# Reading a minibinder's interface with KmtR

KmtR is a helix-turn-helix transcriptional regulator from Actinomycetota.

Target sequence: MHESIPGFAMPPDGEVRRAADSLRMLADPTRIKILWALLQGESSVACLADLVGAAPTAVSQHLAKLRLAGLVENRREGTYIYYTVEDPTVRSVLERVLRHEPAGS

Starting minibinder, 87 residues: SRMTAKDREALKELVDFFIDEGDTETAERLMNDEDFALEALEGFKPYKVSEKFKEKNQAAGLEPADLDSPEGNAIMAEVLKEVLGIN

Computed backbone of the complex, before any changes:
Amino acid sequence: MHESIPGFAMPPDGEVRRAADSLRMLADPTRIKILWALLQGESSVACLADLVGAAPTAVSQHLAKLRLAGLVENRREGTYIYYTVEDPTVRSVLERVLRHEPAGS
Amino acid sequence: SRMTAKDREALKELVDFFIDEGDTETAERLMNDEDFALEALEGFKPYKVSEKFKEKNQAAGLEPADLDSPEGNAIMAEVLKEVLGIN
């Protein structure tokens, strides 16, 4: 016999699935590096490739998947195409799991 | 010139995209500055991959952003090969 949990309500199945899909998207070292760089400021494919140490084609593949997942979006500033983090949850999750402290903390 | 025939085809599409958006300044620079054009082609590829993927998913009766189904995975592999030249 199981005791009920007072006030318990399970989120809808669709919400739980979307959360799992989002977390699965974050479970890649290169995508984590890309997202972390983007949290510091919007960046181009070329800039991200240099920062992350990956080929531009690899960065482009990851950015496309992140955009499809709704985690990043492209933005134009004059003549350049940049990518930005759009999902506020990304910042919250990555800041907690990376545990990287700035110098002087 | 460092542009391949494939690059020139992609560049024409990109120029047309910016003309259709009304950004003639970007379109003109793409046509007249090879280094800018090559960098822009690389920078636009993530957008092109994601948009082509959504288009093909819709044509196949899938949710546009379905990355997780076997059918969506196969379509992504096809698009990555077409746009990025990767396996």
């Amino acid at each position: 016999m199981h005791e009920s949990i007072p006030g318990f309500a399970m989120p809808p199945d669709g919400e739980v699935r979307r959360a799992a899909d989002s977390l699965r998207m974050l479970a890649d070292p290169t995508r984590i590096k890309i997202l972390w760089a983007l949290l510091q400021g919007e960046s181009s494919v070329a800039c991200l490739a240099d920062l992350v140490g990956a080929a531009p084609t690899a960065v482009s593949q990851h950015l496309a998947k992140l955009r499809l997942a709704g985690l990043v979006e492209n933005r134009r500033e004059g003549t350049y195409i940049y990518y930005t983090v759009e999902d506020p949850t990304v910042r919250s999750v990555l800041e907690r799991v990376l545990r990287h402290e700035p110098a002087g903390s | 010139s460092r542009m391949t025939a494939k690059d020139r085809e992609a560049l024409k599409e990109l120029v047309d995209f910016f003309i259709d958006e009304g950004d003639t300044e970007t379109a003109e620079r793409l046509m007249n500055d090879e280094d800018f054009a090559l960098e822009a082609l690389e920078g636009f590829k993530p957008y092109k991959v994601s948009e082509k993927f959504k288009e093909k998913n819709q044509a196949a009766g899938l949710e546009p952003a379905d990355l997780d189904s076997p059918e969506g995975n196969a379509i992504m592999a096809e698009v990555l090969k077409e746009v990025l030249g990767i396996n």

The site on KmtR included a helical face, where Ala64 and Leu68 lay among the positively charged Lys65 and Arg67. Beside it, two strands formed a hairpin carrying Asn74, Arg76, Ile81 and Tyr83, with Gly78 and Thr79 in the turn.

All structures and binding outcomes here were predicted by computation, and none was measured. Each trial altered the incumbent, meaning the best design up to that point, and was compared with it.

## The target's hairpin and the binder's long loop

With tyrosine in place of Phe18, in its first helix, the binder of trial 1 was predicted to bind more avidly. Phenylalanine had rested against target Arg76, whereas tyrosine lay against target Thr79 and hydrogen-bonded to the backbone of Gly78 and Thr79. A polar tip plausibly suited the turn's exposed backbone, although distant contacts shifted too: binder Asp68 traded a salt bridge with target Arg24 for bridges with Arg31 and Lys65. This variant became the incumbent.

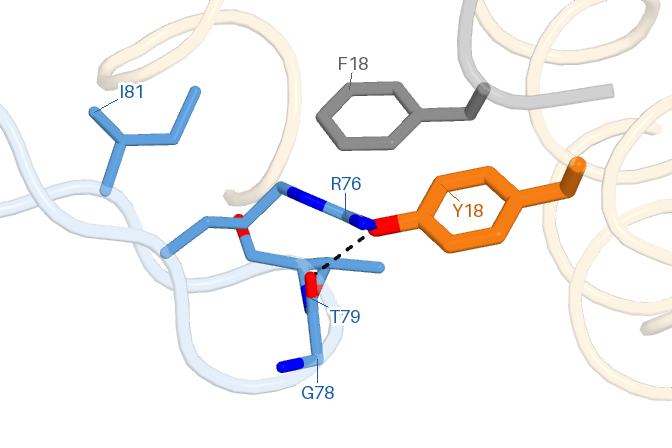
Tyrosine (orange) in place of binder Phe18 (gray), with target Arg76, Gly78, Thr79 and Ile81 in blue. These views use one predicted model apiece and draw its polar contacts as dashes; only those that persist from model to model count as bonds in the text.

As I read the prediction for trial 2, threonine in place of Ala65, in the binder's long loop, was a non-event for binding. Alanine had touched target Asp21, and threonine touched target Leu68 instead, apparently an even trade. The incumbent stayed.

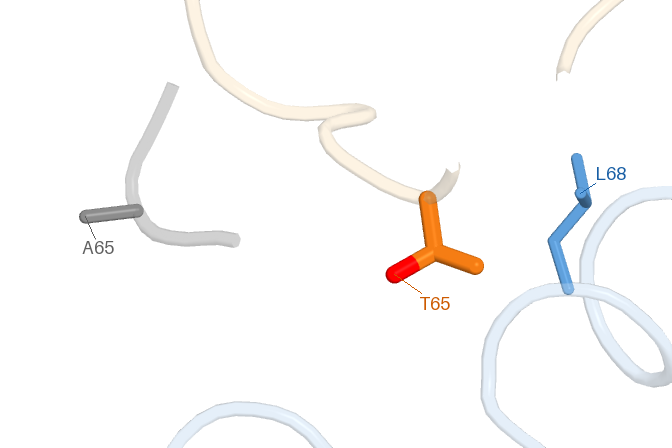
Threonine in place of binder Ala65 near target Leu68, with the old binder laid onto the new pose.

## The third helix and the loop beyond it

When trial 3 put aspartate in place of Glu51 and threonine in place of Asn57, both in the binder's third helix, predicted binding went down sharply. Position 51 still formed a salt bridge with target Arg67, and position 57 still met target Leu68. Binder Glu21 lost its bridge to target Arg76, but the contacts did not readily explain so large a drop. Neither change was kept.

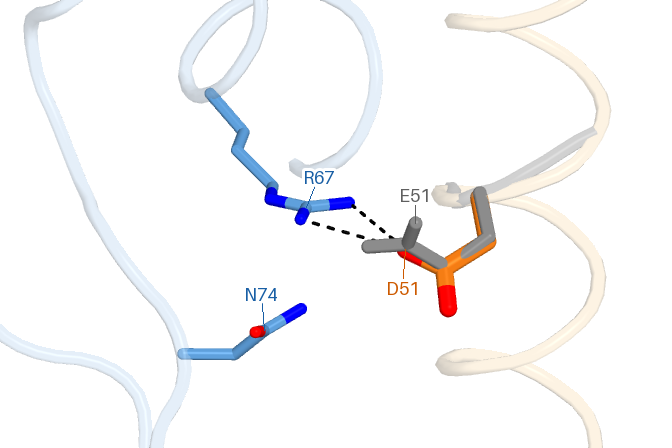
Aspartate in place of binder Glu51, with target Arg67 and Asn74.

In trial 4, the complex bearing serine in place of binder Tyr47 and leucine in place of binder Phe53 was modelled as far looser than the incumbent's. Tyrosine had covered target Asn74 and Ile81, and phenylalanine had lain across target Ala64, Lys65 and Leu68. The variant could not be placed reliably and was dropped. Removing both rings probably cost packing surface, though their shares could not be separated.

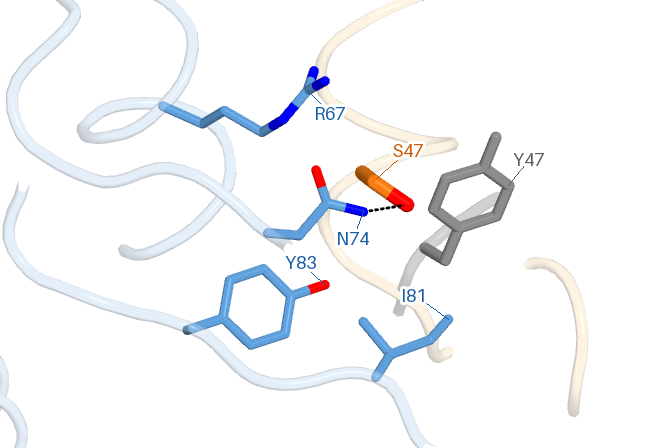
Serine in place of binder Tyr47, with target Arg67, Asn74, Ile81 and Tyr83.

With tyrosine in place of Leu67, in the long loop, the binder of trial 5 was expected to bind less avidly. Tyrosine still touched target Lys65 and Leu68 and also reached Met25, but the backbone hydrogen bond with Lys65 disappeared. So did binder Asp68's salt bridges and binder Asn73's hydrogen bond to that lysine. The larger ring may have disturbed this polar network, and leucine stayed.

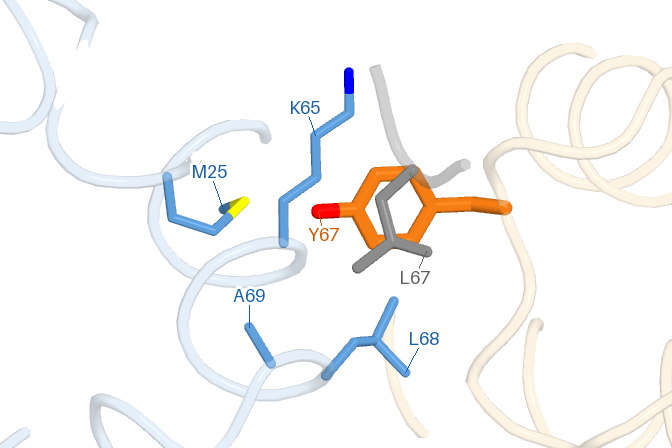
Tyrosine in place of binder Leu67, with target Met25, Lys65, Leu68 and Ala69.

I took trial 6, with leucine in place of Ala40 and asparagine in place of Tyr47 in the binder's third helix, as a predicted loss for binding. Position 40 shifted from target Thr79 to Tyr80. Asparagine only grazed target Arg67, Asn74 and Tyr83, giving up tyrosine's hold on Ile81. That uncompensated loss of packing was a possible cause, but so was the bulkier leucine. Both were discarded.

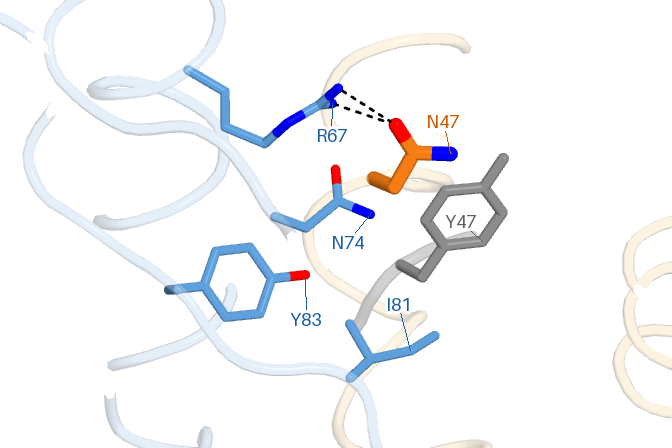
Asparagine in place of binder Tyr47, with target Arg67, Asn74, Ile81 and Tyr83.

## The two flanks of the site

When trial 7 put valine in place of binder Phe17 and isoleucine in place of binder Pro64, computed binding went up. In the first helix, valine only brushed target Arg76, where phenylalanine had rested. In the loop, isoleucine kept proline's contact with target Ala69 and extended to Asp21 and Met25. Added nonpolar contact may have helped, but neither change was tested alone. Both entered the incumbent.

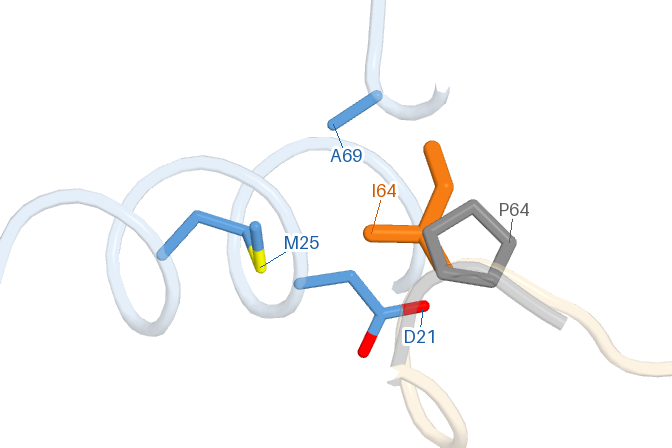
Isoleucine in place of binder Pro64, with target Asp21, Met25 and Ala69.

The complex of trial 8, bearing glutamine in place of binder Tyr18 and valine in place of binder Asn57, was predicted to be tighter than the incumbent's. In that incumbent, tyrosine had touched target Arg76 and Thr79 and hydrogen-bonded to Arg76 and the Gly78 backbone. Glutamine kept only the Gly78 bond, while binder Leu30 came against target Thr79. Valine met target Leu68 as asparagine had, perhaps as a better hydrophobic match. The pair shared the credit and was carried forward.

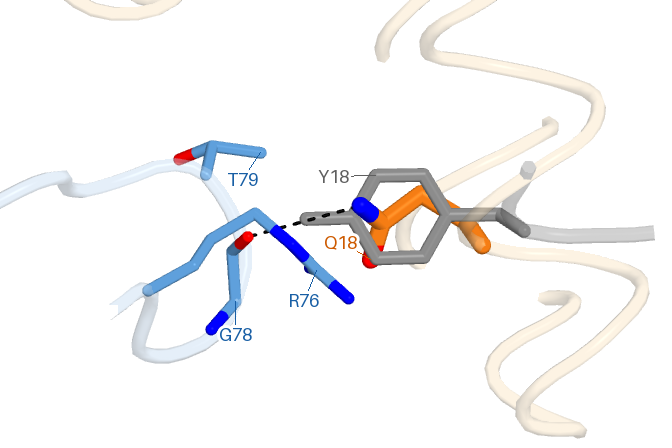
Glutamine in place of binder Tyr18, with target Arg76, Gly78 and Thr79.

With tyrosine in place of Glu21 in the first helix and asparagine in place of Asp68 in the loop, the binder of trial 9 was modelled as binding less avidly. The salt bridge to target Arg76 became simple packing, and those to target Arg31 and Lys65 became hydrogen bonds. Each change removed a negative charge facing a positive one, so either could have contributed. The acidic residues stayed.

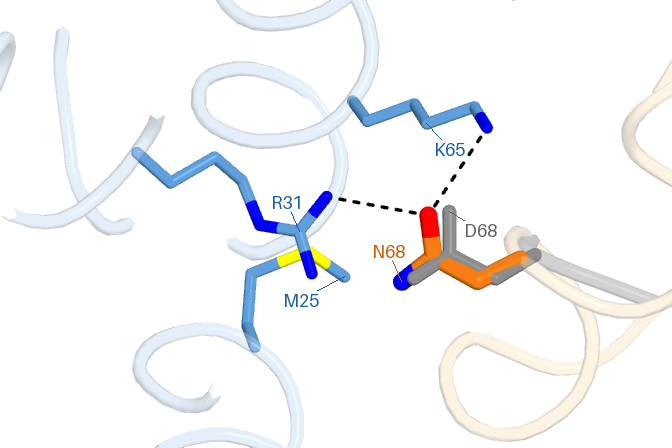
Asparagine in place of binder Asp68, with target Met25, Arg31 and Lys65.

## The target's helical face

On my reading of trial 10, tryptophan in place of Asn73, in the binder's fourth helix, was a large predicted loss. Asparagine had hydrogen-bonded to target Lys65, and the variant yielded no trustworthy arrangement to inspect. Tryptophan lacks a side-chain oxygen to accept that bond and may also have crowded the lysine. It was rejected.

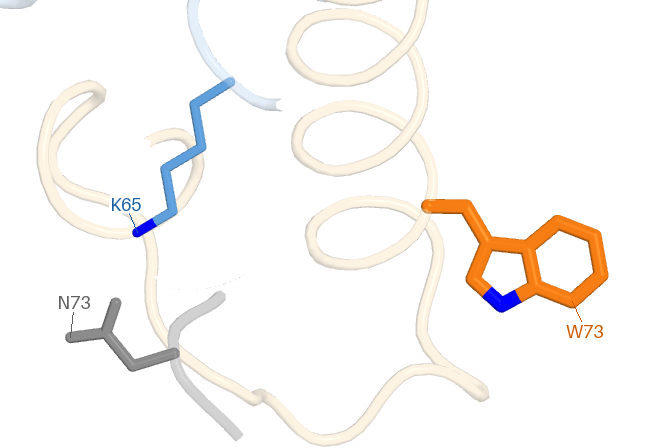
Tryptophan in place of binder Asn73 near target Lys65, laid onto the earlier design's pose.

When trial 11 put aspartate in place of binder Phe53 and valine in place of binder Leu84, predicted binding fell steeply. The ring had covered target Ala64, Lys65 and Leu68, while the fourth-helix leucine had scarcely reached target Thr57. The variant's placement was uncertain. A charge on a largely nonpolar patch seemed the likelier cause, though it was not isolated. The incumbent stood.

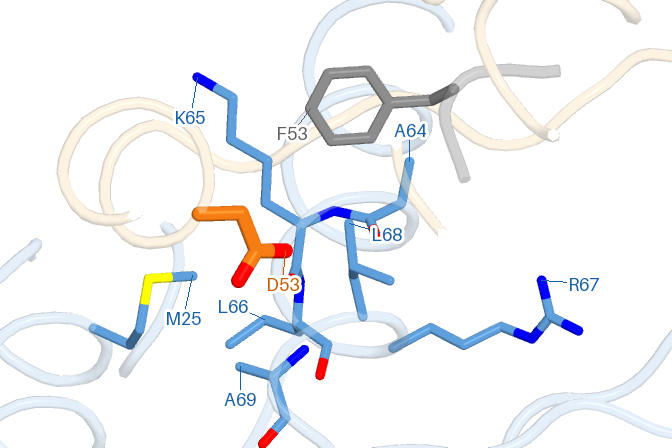
Aspartate in place of binder Phe53 near target Ala64, Lys65 and Leu68, laid onto the earlier design's pose.

## From the hairpin across to the helices

In trial 12, the complex bearing valine in place of Phe36, in the binder's third helix, was computed to be about as tight as the incumbent's. Phenylalanine had only skimmed target Thr79, and valine made no lasting contact, suggesting that the ring contributed little. The change was not adopted.

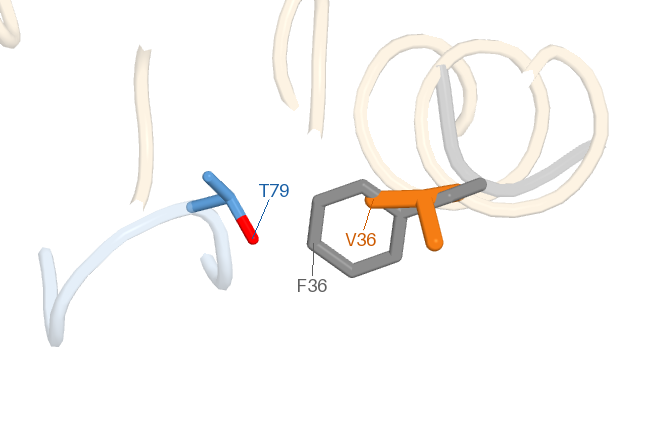
Valine in place of binder Phe36, with target Thr79.

With methionine in place of Phe44 and glutamate in place of Asp68, the binder of trial 13 was predicted to bind far less avidly. The third-helix phenylalanine had lightly touched target Ile81, and aspartate had bridged target Arg31 and Lys65. No dependable complex emerged. Glutamate may have been too long for those bridges, or the ring may have supported the binder's own fold. Neither change was retained.

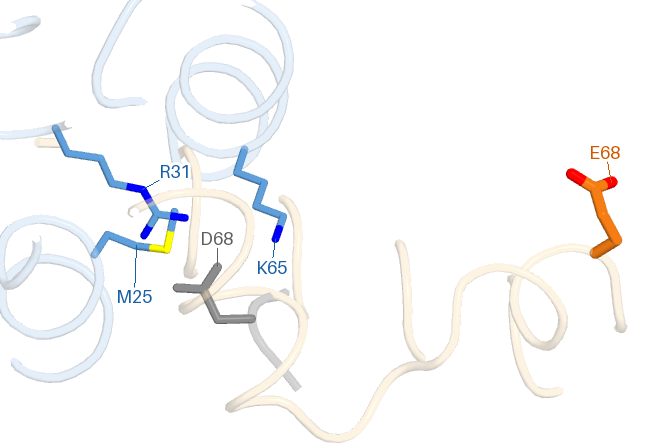
Glutamate in place of binder Asp68 near target Met25, Arg31 and Lys65, laid onto the earlier design's pose.

As I saw trial 14, glutamate in place of binder Lys12 and aspartate in place of binder Tyr47 made little difference to predicted binding. Position 12, in the first helix, had no steady target contact before or after. Aspartate still touched target Ile81, hydrogen-bonded to Asn74 and gained a salt bridge with Arg67, which may have compensated for the missing ring. Neither serine nor asparagine could have offered that charge. The incumbent remained.

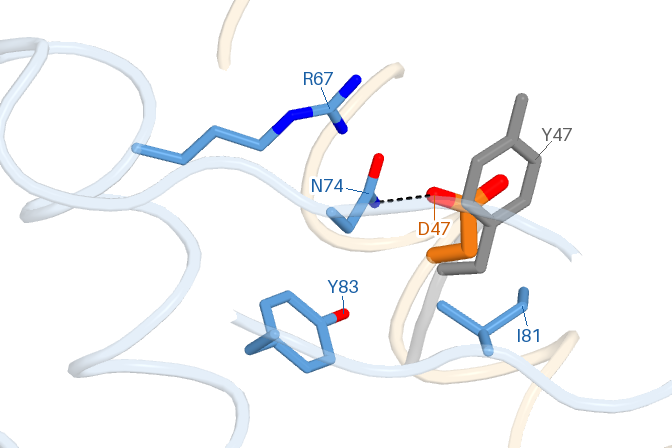
Aspartate in place of binder Tyr47, with target Arg67, Asn74, Ile81 and Tyr83.

When trial 15 put aspartate in place of Pro46, in the binder's third helix, modelled binding stayed about level. Proline had sat against target Val45 and Ser60. Aspartate touched target Val45 and Tyr83 and hydrogen-bonded to Ser60 and Tyr83, but binder Tyr47 and Ser50 lost some packing, perhaps cancelling the benefit. Proline was kept.

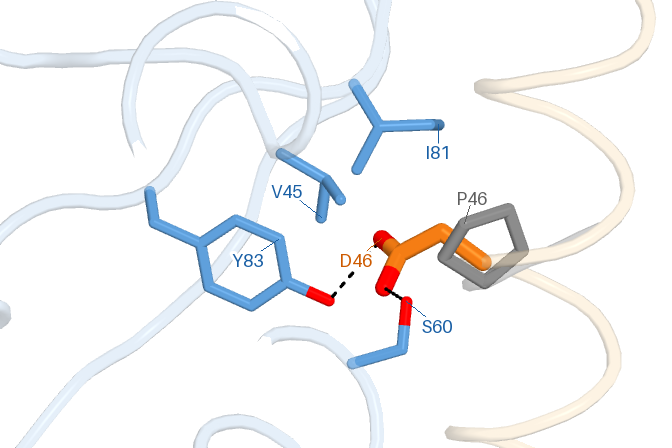
Aspartate in place of binder Pro46, with target Val45, Ser60, Ile81 and Tyr83.

The complex of trial 16, bearing leucine in place of binder Phe44 and aspartate in place of binder Glu51, was expected to be much looser than the incumbent's. The original residues had supplied a glancing contact with target Ile81 and a salt bridge with target Arg67, and the new structure was too uncertain to interpret. Both positions had figured in earlier large losses, always alongside another change, so either could have mattered. The variant was set aside.

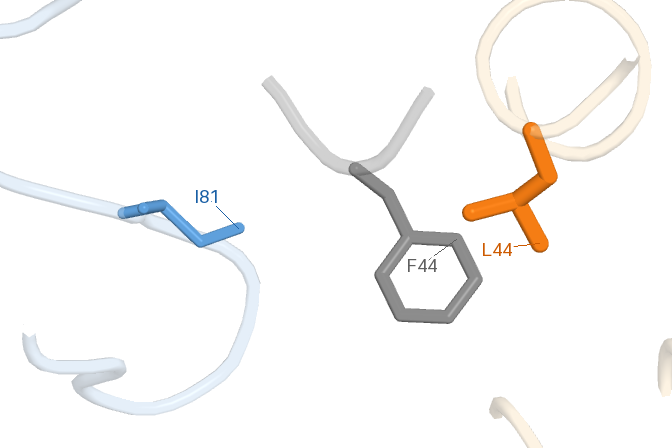
Leucine in place of binder Phe44 near target Ile81, laid onto the earlier design's pose.

With leucine in place of Phe53 and phenylalanine in place of Leu67, the binder of trial 17 was predicted to bind much less avidly. Position 53 kept target Ala64 and Leu68 but lost Lys65. Position 67 kept its contacts, including the backbone hydrogen bond, and added target Met25 and Ala69. These contacts hardly explained the size of the loss, though it fitted the earlier setbacks involving both positions. Neither change was kept.

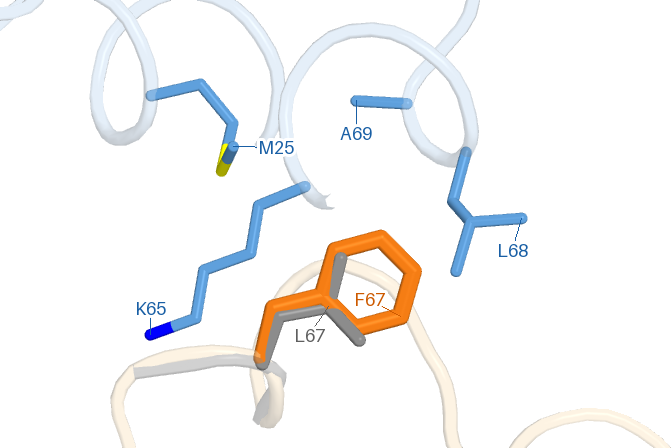
Phenylalanine in place of binder Leu67, with target Met25, Lys65, Leu68 and Ala69.

## The whole interface

The best design came from trial 8 and ranked far above the start in predicted binding. It carried valine in place of Phe17, glutamine in place of Phe18, valine in place of Asn57 and isoleucine in place of Pro64.

Final sequence: SRMTAKDREALKELVDVQIDEGDTETAERLMNDEDFALEALEGFKPYKVSEKFKEKVQAAGLEIADLDSPEGNAIMAEVLKEVLGIN

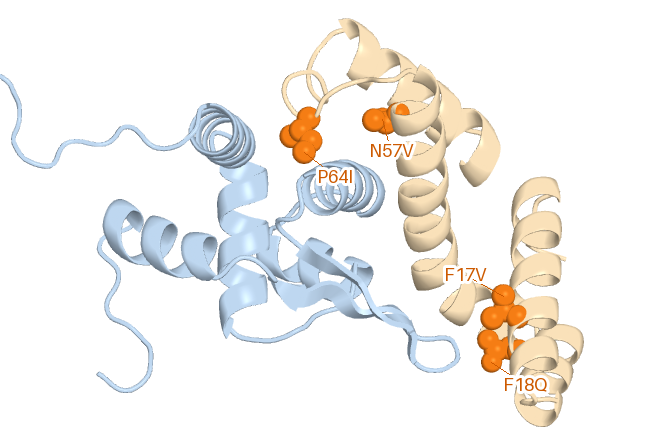
The final complex, with the target pale blue, the binder pale orange and side chains that differ from the start as orange spheres.

The predictions favored nonpolar cover around target Leu68 and Ala69, supplied by the binder's aromatic Phe53 and aliphatic Val57, Ile64 and Leu67. Around that patch, they favored partners for the target's positive charges: binder Glu21 for target Arg76, binder Glu51 for target Arg67, binder Asp68 for target Arg31 and Lys65, and the binder's small, polar Asn73 for that same lysine.

At the hairpin, they favored a hydrogen-bonding side chain at binder position 18, although its bond to target Gly78 vanished in several variants without evident cost. Binder position 36 tolerated valine, and positions 46 and 47 tolerated an aspartate that found polar partners.

The clearest things to avoid, each shown by a single change, were bulky rings at binder positions 67 and 73, beside target Lys65. With less certainty, because the changes came in pairs, the predictions also argued against replacing binder Phe53 or Phe44, neutralizing or resizing the salt-bridging acids, and putting a small neutral residue at binder position 47.